Side-chain changes in a minibinder against a Paenibacillus M67 family metallopeptidase

The starting design is a 71-residue minibinder that sits against a helix and nearby loops of an M67 family metallopeptidase from Paenibacillus. All structures and effects on binding described here are computational predictions, with no experimental measurement behind them.

Target sequence: MTLVYSSVQMSSTLLERLEQYVLSCLPQEGCGALLGHTERGNVHITEFIPIPNISPDPYHHFEFDGPTWVRCVIQEQALIGIFHSHPSTAPVPSREDLQQLQLFGTGMIAYLITGARDSSQSYTEAYLVNPIATLPLLLTLKPVPLRVT

Starting design: MERILRILKKQLKVLSKSDDPEIQKAYKKLLKKYNEIVNNGASEEDIEELIEAFIEVIGGDKEFRYLPVKV

Here is the predicted structure of the unmutated complex.
């Protein structure tokens, strides 16, 4: 059963840690896994796990280190989504992001993008992974409020 | 422990359908280990060894490493 979620929530301390990690990866895209749970129609992100970006062009793309990602899938009971960054563009999914999303299938709920707002400022937007077809599987990203507590 | 075994069972099913002889060879070894654990019970160490064996087989393969798991 799939419920419609109203928001993605995370603590301000966690968001700062995630954005600091992304900053430490510049000029390359940072990426990783999100851990959390759902409660009363909301998604709660409680932790993130950095995953090395092994893309041949990590300045414009991300590709998870395979062993690290597979370990998360198998061992992290709270796995709920992924995040990555746009070092120089707004935190809006690109066509390439949406193509890559299809590889992940139906297991993820939350998707965060940290991107640029101004020359030296960044901000994070939240999305829900939304299946819109099943034969073949087709996933989209639906914008949702990110509530910082 | 049951969640981990359920995940691994799904991944075994996907691997079993591969036409790649090297994947089929790896699948048979993983299946044998998986069945020994299911049939005889397992320590946490046995399960960790199985997990590492799966990671070795599927972690570097773009086709298999993104296998999703419903939560």
């Amino acid at each position: 059963m799939t419920l419609v979620y109203s928001s993605v929530q995370m603590s301000s301390t966690l968001l700062e840690r995630l954005e600091q990690y992304v900053l430490s990866c510049l000029p390359q895209e940072g990426c990783g896994a999100l851990l959390g749970h759902t409660e009363r129609g909301n998604v709660h992100i409680t932790e993130f796990i950095p995953i090395p970006n092994i893309s041949p062009d990590p300045y414009h793309h991300f590709e998870f280190d395979g062993p690290t990602w597979v370990r998360c899938v198998i061992q992290e009971q709270a796995l709920i989504g992924i995040f990555h960054s746009h070092p120089s563009t707004a935190p809006v999914p690109s066509r390439e992001d949406l193509q890559q999303l299809q590889l992940f299938g139906t297991g993820m709920i939350a998707y965060l993008i940290t991107g640029a707002r101004d020359s030296s400022q960044s901000y994070t937007e939240a999305y829900l992974v939304n299946p819109i077809a099943t034969l073949p599987l087709l996933l989209t990203l639906k914008p949702v409020p990110l509530r910082v507590t | 422990m049951e969640r981990i075994l359920r995940i691994l069972k799904k991944q075994l099913k996907v691997l079993s359908k591969s036409d790649d002889p090297e994947i089929q060879k790896a699948y048979k070894k993983l299946l044998k280990k998986y069945n020994e654990i299911v049939n005889n019970g397992a320590s946490e160490e046995d399960i960790e060894e199985l997990i590492e064996a799966f990671i070795e087989v599927i972690g570097g393969d773009k086709e298999f490493r993104y296998l999703p798991v419903k939560v």

Binder Ile7 and Leu8 in helix 1 and Ile51 in helix 3 gather around target Ile74. Further along helix 3, Ile55 rests on target Pro67 and Arg71, and Ile58 on target Val70, while Tyr66 in helix 4 lies against target Leu103 and Phe104. Binder Arg3 hydrogen-bonds to the backbone of target Ile74, and binder Glu48 to target Gln75. Salt bridges join binder Glu52 to target Arg71 and binder Arg65 to target Glu63.

Every change below is made in the binder, and each candidate is compared with the baseline, the best design up to that point.

1. R3F with P68Q is predicted to be harmful, and no reliable pose emerges. Phenylalanine cannot supply the hydrogen bond from binder Arg3 to the backbone of target Ile74, a plausible cost. Binder Pro68 only grazed target Phe104 and Thr106.

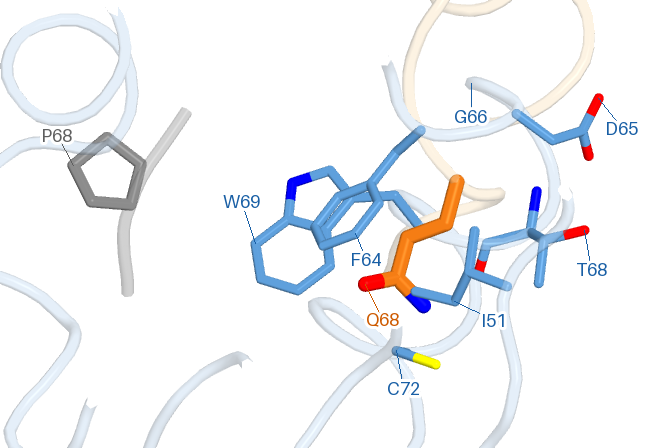
P68Q overlaid on the earlier pose near target Phe64, Asp65 and Trp69, with the old side chain gray, the new one orange and target residues blue. These views use one predicted model apiece and draw its polar contacts as dashes; some don't hold up in repeat predictions, and the text doesn't count them.

2. With F54I and G59T, predicted affinity falls and the placement becomes uncertain. Both helix 3 positions had only marginal contacts, Phe54 with target Ile74 and Gly59 with target Gly66, Pro67 and Val70. Threonine may crowd a gap that suited glycine.

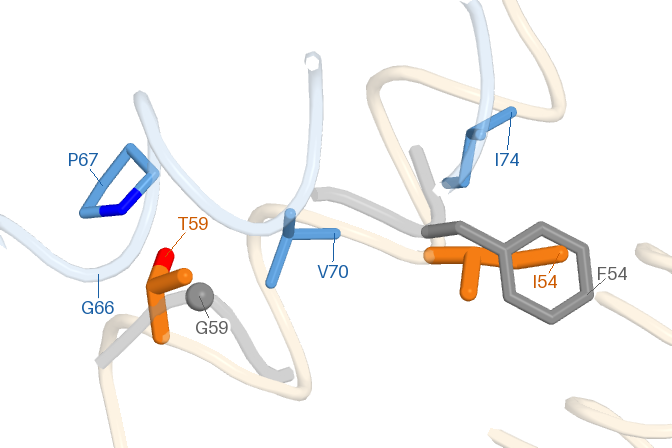
G59T and F54I overlaid on the earlier pose, with target Gly66, Pro67, Val70 and Ile74.

3. The candidate carrying R3Q, Y66F and V69A comes out behind in the prediction, without a dependable pose. It shortens the binder's hydrogen-bond donor at position 3, removes the hydroxyl from the ring facing target Leu103 and Phe104, and trims a light contact with target Val73. Any of these could contribute.

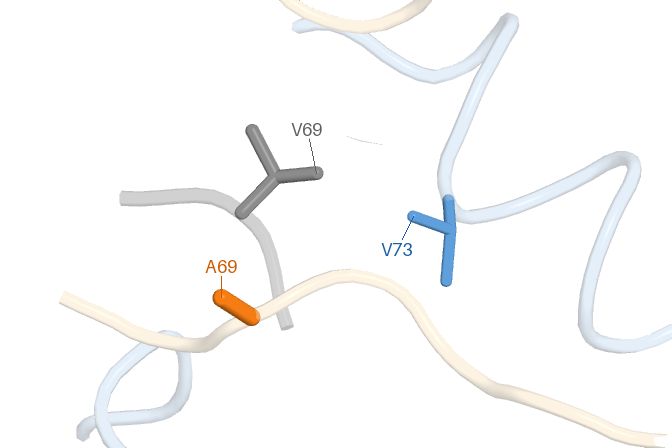
V69A overlaid on the earlier pose beside target Val73.

4. F54Y and I55T lower predicted affinity and leave the docking unresolved. Each adds a hydroxyl near nonpolar target surface, which may be unfavorable where binder Ile55 covered target Pro67 and Arg71.

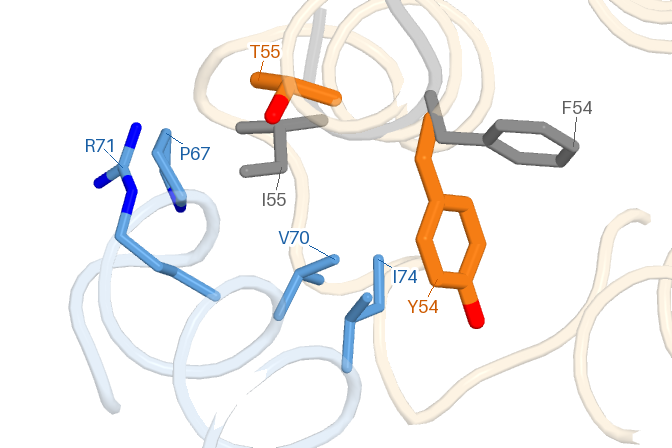
I55T and F54Y overlaid on the earlier pose, with target Pro67, Val70, Arg71 and Ile74.

5. E52D with I55V raises predicted affinity greatly and becomes the baseline. Binder Asp52 keeps the salt bridge to target Arg71, Val55 still rests on target Pro67 and Arg71, and binder Lys70 gains a hydrogen bond to the backbone of target Leu79. Shorter side chains of the same chemistry may let helix 3 sit closer, although neither change is tested alone.

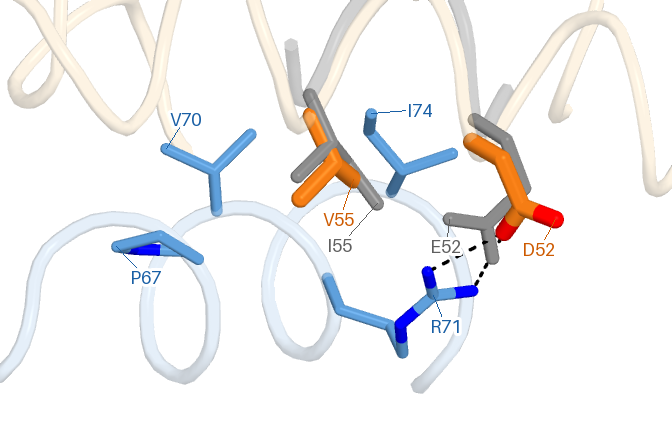
I55V and E52D, with target Pro67, Val70, Arg71 and Ile74.

6. E48L and R65V are predicted to be very harmful, yielding no trustworthy pose. These nonpolar side chains can form neither Glu48's hydrogen bond to target Gln75 nor Arg65's salt bridge to target Glu63. The pairing does not reveal which matters more.

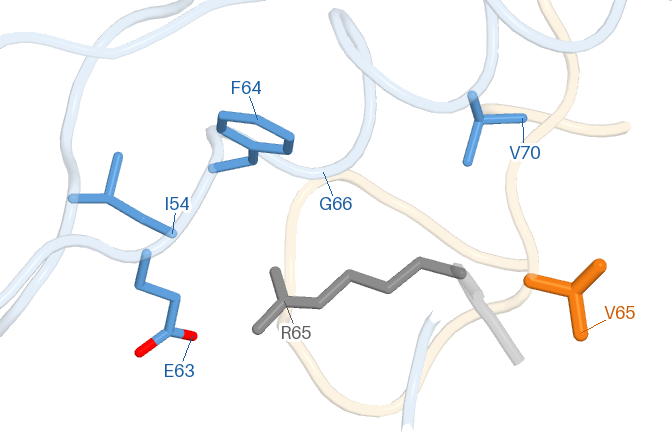
R65V overlaid on the earlier pose near target Glu63, Gly66 and Val70.

7. Predicted affinity falls sharply with V55I and K62F, and the pose is uncertain. Isoleucine restores bulk against target Pro67 and Arg71, while phenylalanine replaces a positive loop residue that brushed the acidic target Glu63. Either could worsen the fit.

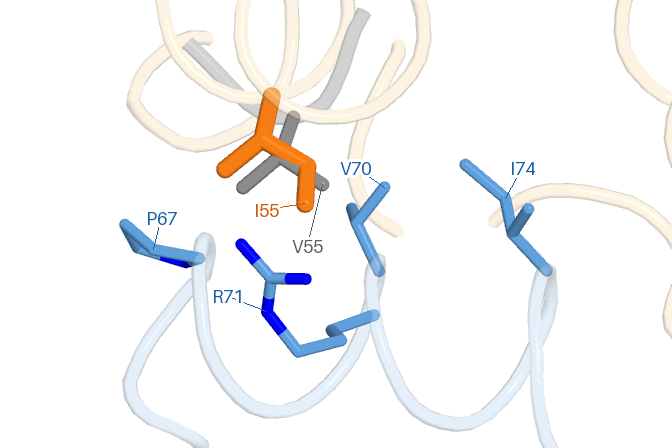
V55I with target Pro67, Val70, Arg71 and Ile74.

8. Combining I7V, R65V and V69S puts the candidate far behind in the prediction, with no settled placement. Besides giving up the bridge to target Glu63, it shortens a side chain on target Ile74 and puts serine where binder Val69 met target Trp69, Leu79 and Gly107. Reduced nonpolar coverage is a possible cause.

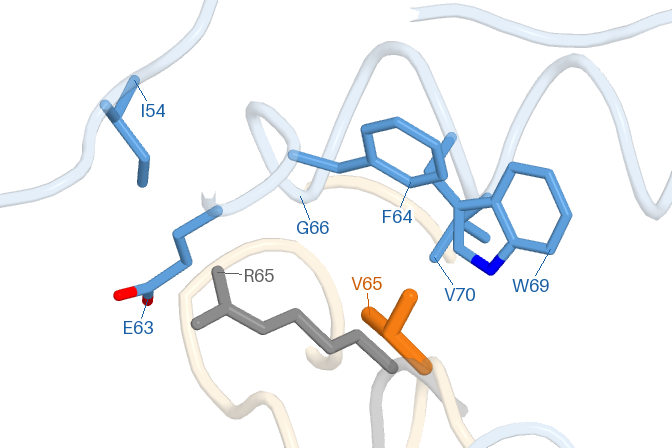
R65V overlaid on the earlier pose near target Glu63, Gly66 and Trp69.

9. L8F with Y66H is predicted to be strongly harmful. Binder Phe8 still meets target Ile74, but the smaller, more polar His66 keeps target Leu103 and loses Phe104. Binder Arg65 and Lys70 also lose their hydrogen bonds to target Trp69 and Leu79, suggesting a loosened helix 4 that a new bridge from binder Glu48 to target Arg71 does not offset.

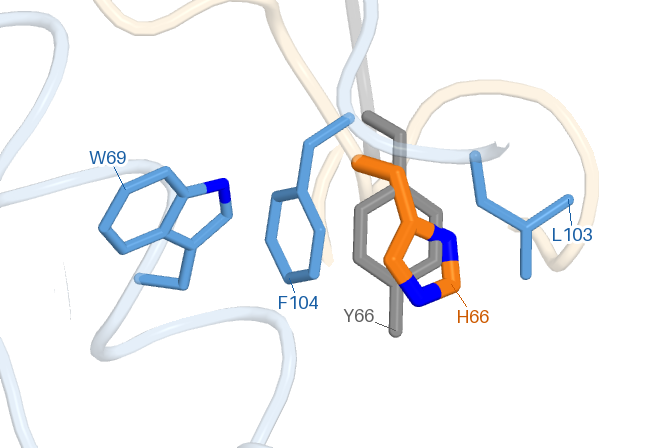
Y66H with target Trp69, Leu103 and Phe104.

10. L8W, I51T and V69E bring a large fall in predicted affinity, and no credible pose remains. Around target Ile74, one binder side chain grows much larger and another turns polar. Glutamate also brings a charge toward target Trp69 and Leu79, where burial would probably be costly.

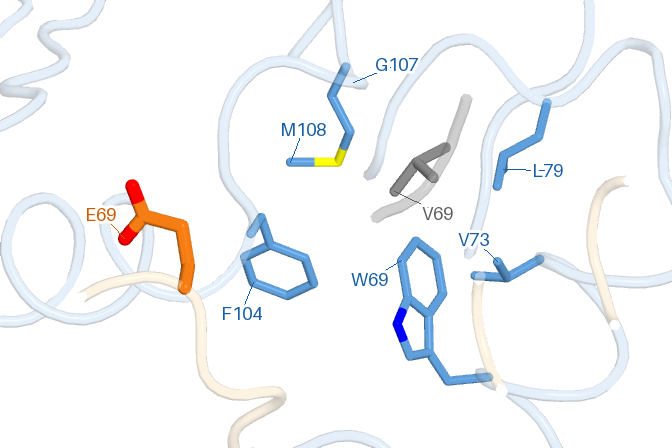
V69E overlaid on the earlier pose among target Trp69, Val73, Leu79 and Phe104.

11. The pair I51Y and K62P comes out well behind in the prediction, its placement unresolved. Tyrosine may be too large for the space binder Ile51 filled against target Ile74 and Gln75, and proline may constrain the binder loop near target Glu63.

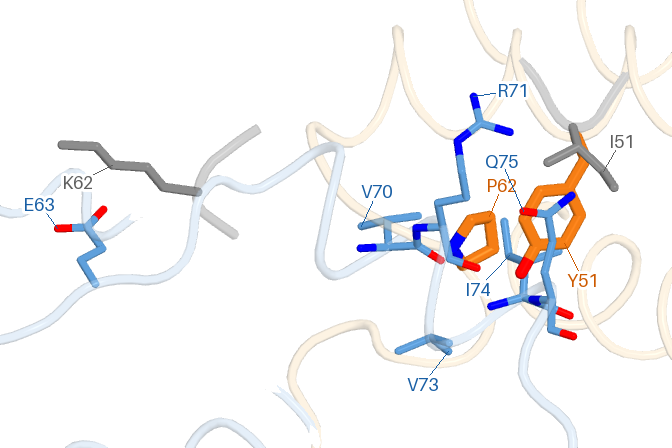
I51Y and K62P overlaid on the earlier pose, with target Glu63, Ile74 and Gln75.

12. M1N with I4V is predicted to be helpful and is carried forward. Binder position 1 has no persistent target contact before or after, and position 4 only skims target Ile74, so local contacts do not explain the gain. Elsewhere, binder Glu48 gains a salt bridge to target Arg71, and binder Leu67 gains a backbone hydrogen bond to target Trp69 and contact with target Val70. The hydrogen bonds from binder Arg65 to target Trp69 and binder Lys70 to target Leu79 disappear.

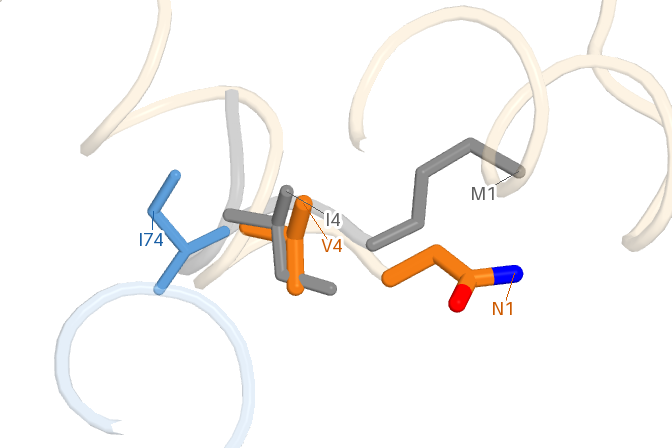
I4V and M1N, with target Ile74.

13. With D52S, V55F and V71S, predicted affinity drops steeply and the docking is unreliable. Serine at binder position 52 removes a charge partner of target Arg71, and a phenyl ring may crowd target Pro67. Binder Val71 had only slight contact with target Val73.

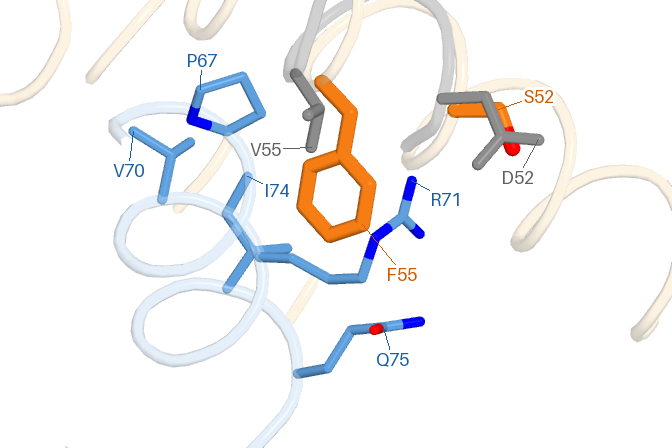
V55F and D52S overlaid on the earlier pose, with target Pro67, Arg71 and Ile74.

14. V55I and P68V come out far behind in the prediction. Binder Ile55 retains valine's contacts, but Val68 keeps only a light touch on target Val73, losing proline's on Phe104, Gly105 and Thr106. Although binder Arg65 gains packing against target Glu63, binder Leu67 loses target Trp69 and Val70, and binder Val69 loses its backbone hydrogen bond with target Thr106. Proline may have held this segment in a useful shape, though the added bulk at position 55 could also shift it.

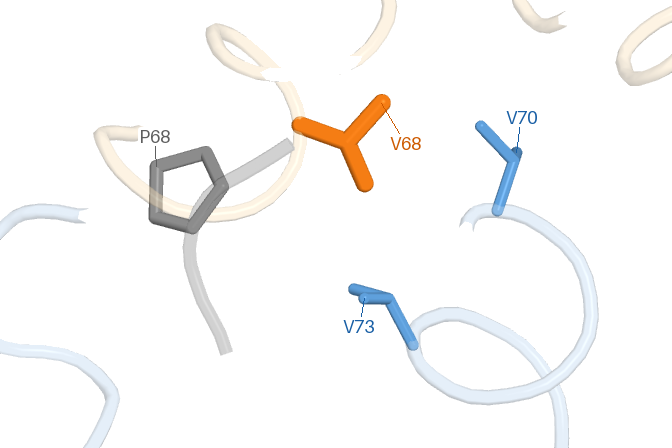
P68V, with the old binder overlaid on the new pose, beside target Val70 and Val73.

15. V55T with Y66N is predicted to be very harmful and gives no convincing pose. Threonine keeps valine's shape but adds polarity against target Pro67, while asparagine removes the ring lying on target Leu103 and Phe104. Both probably weaken nonpolar packing.

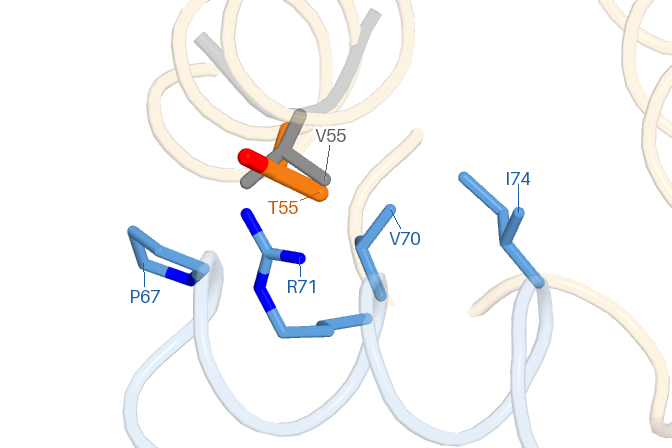
V55T with target Pro67, Val70, Arg71 and Ile74.

16. Predicted affinity falls heavily for I7M and Y66D, leaving the placement in doubt. Methionine is a more flexible partner for target Ile74. Aspartate sets a charge against target Leu103 and Phe104, chemically the likelier problem.

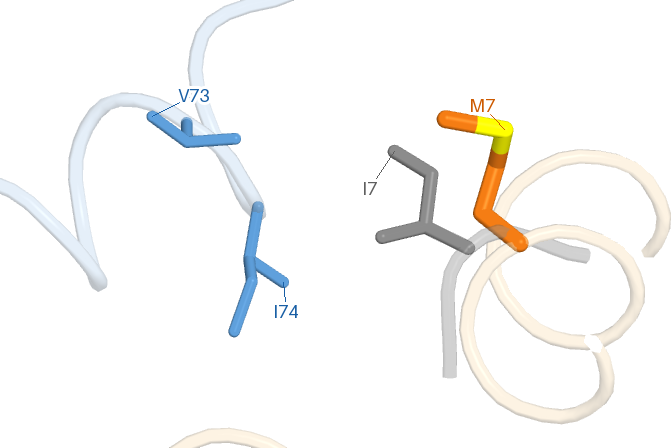
I7M overlaid on the earlier pose, with target Val73 and Ile74.

17. L8A and D52F put the candidate far behind in the prediction, without a reliable pose. Alanine likely uncovers part of target Ile74, and phenylalanine cannot replace the salt bridge to target Arg71.

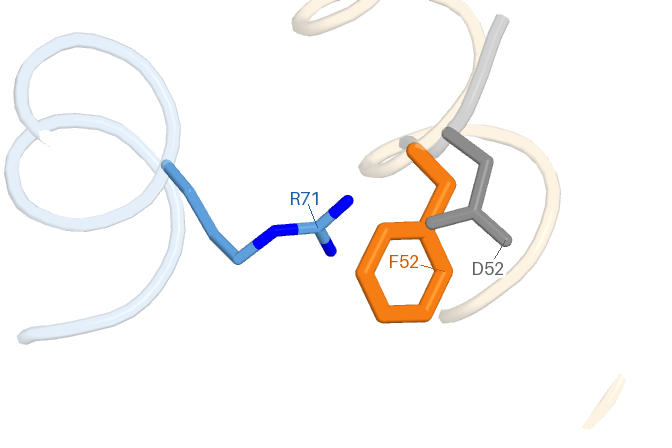
D52F overlaid on the earlier pose beside target Arg71.

18. R3N with F54M is predicted to be strongly harmful. Binder Asn3 still meets target Gln77 but loses arginine's hydrogen bonds to the backbone of target Val73, Ile74 and Glu76. Binder Met54 grazes target Ile74 as phenylalanine did, so the lost reach at position 3 is the more probable explanation.

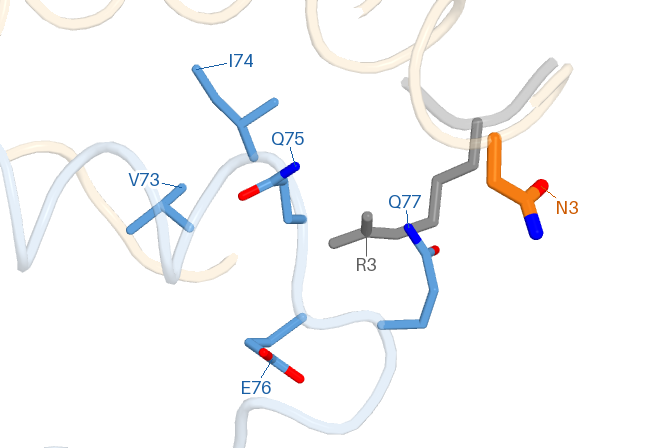
R3N with target Val73, Ile74, Gln75, Glu76 and Gln77.

19. Q11I, R65V and V71L raise predicted affinity and are kept. Binder Ile11 packs against target Ile74, where glutamine made no lasting contact. Val65 stays on target Gly66 without the bridge to target Glu63, and Leu71 loses valine's faint contact with target Val73. Fuller coverage of Ile74 may drive the gain, and R65V, also present in candidates 6 and 8, is evidently tolerable in this combination.

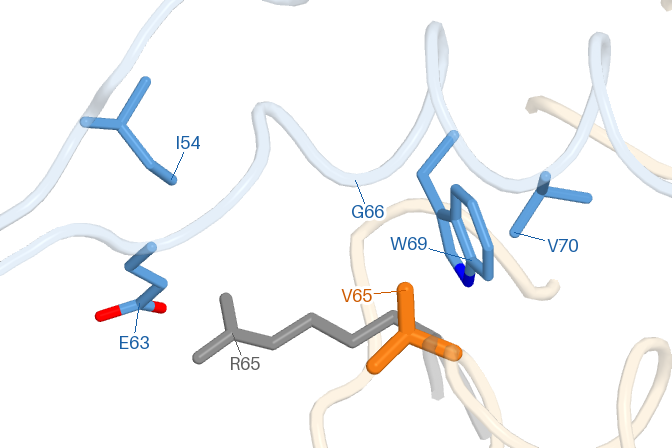
R65V near target Glu63, Gly66, Trp69 and Val70.

Candidate 19 is the best design overall, far ahead of the start in the prediction and with a confidently modelled interface. It carries M1N, I4V, Q11I, E52D, I55V, R65V and V71L.

Final design: NERVLRILKKILKVLSKSDDPEIQKAYKKLLKKYNEIVNNGASEEDIEELIDAFVEVIGGDKEFVYLPVKL

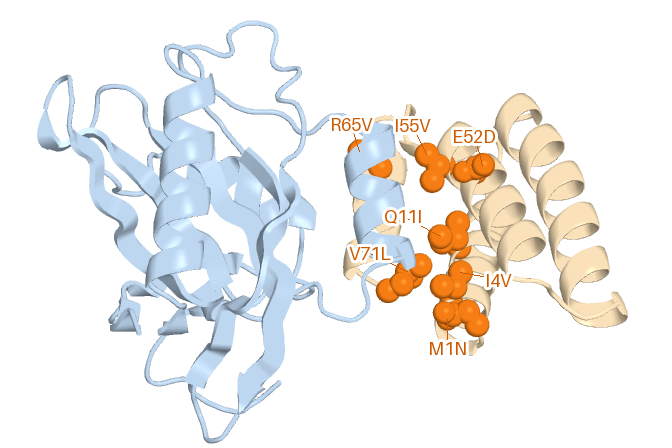
The whole final complex, with the target pale blue, the binder pale orange and side chains that differ from the start as orange spheres.

Because changes always came in groups, preferences at single positions are inferences. The predictions favor surrounding target Ile74 with medium aliphatic side chains at binder positions 7, 8, 11 and 51. Along helix 3, they favor a compact valine at 55 against target Pro67 and Arg71, with Ile58 retained on target Val70. The preferred polar partners are a long arginine at binder position 3 for the backbone at the end of the target helix, aspartate at 52 for target Arg71, and glutamate at 48 for target Gln75.

In helix 4, the predictions favor binder Tyr66 on target Leu103 and Phe104, Pro68 on target Val73, and a nonpolar Val69 among target Trp69, Val73, Phe104 and Met108. Binder Lys70 adds a hydrogen bond to the backbone of target Leu103, while the salt bridge to target Glu63 appears dispensable. The predictions disfavor small polar or charged residues at binder positions 55, 66 and 69, bulky rings at 8, 51 and 55, and the loss of either Arg3 or the acid at 52.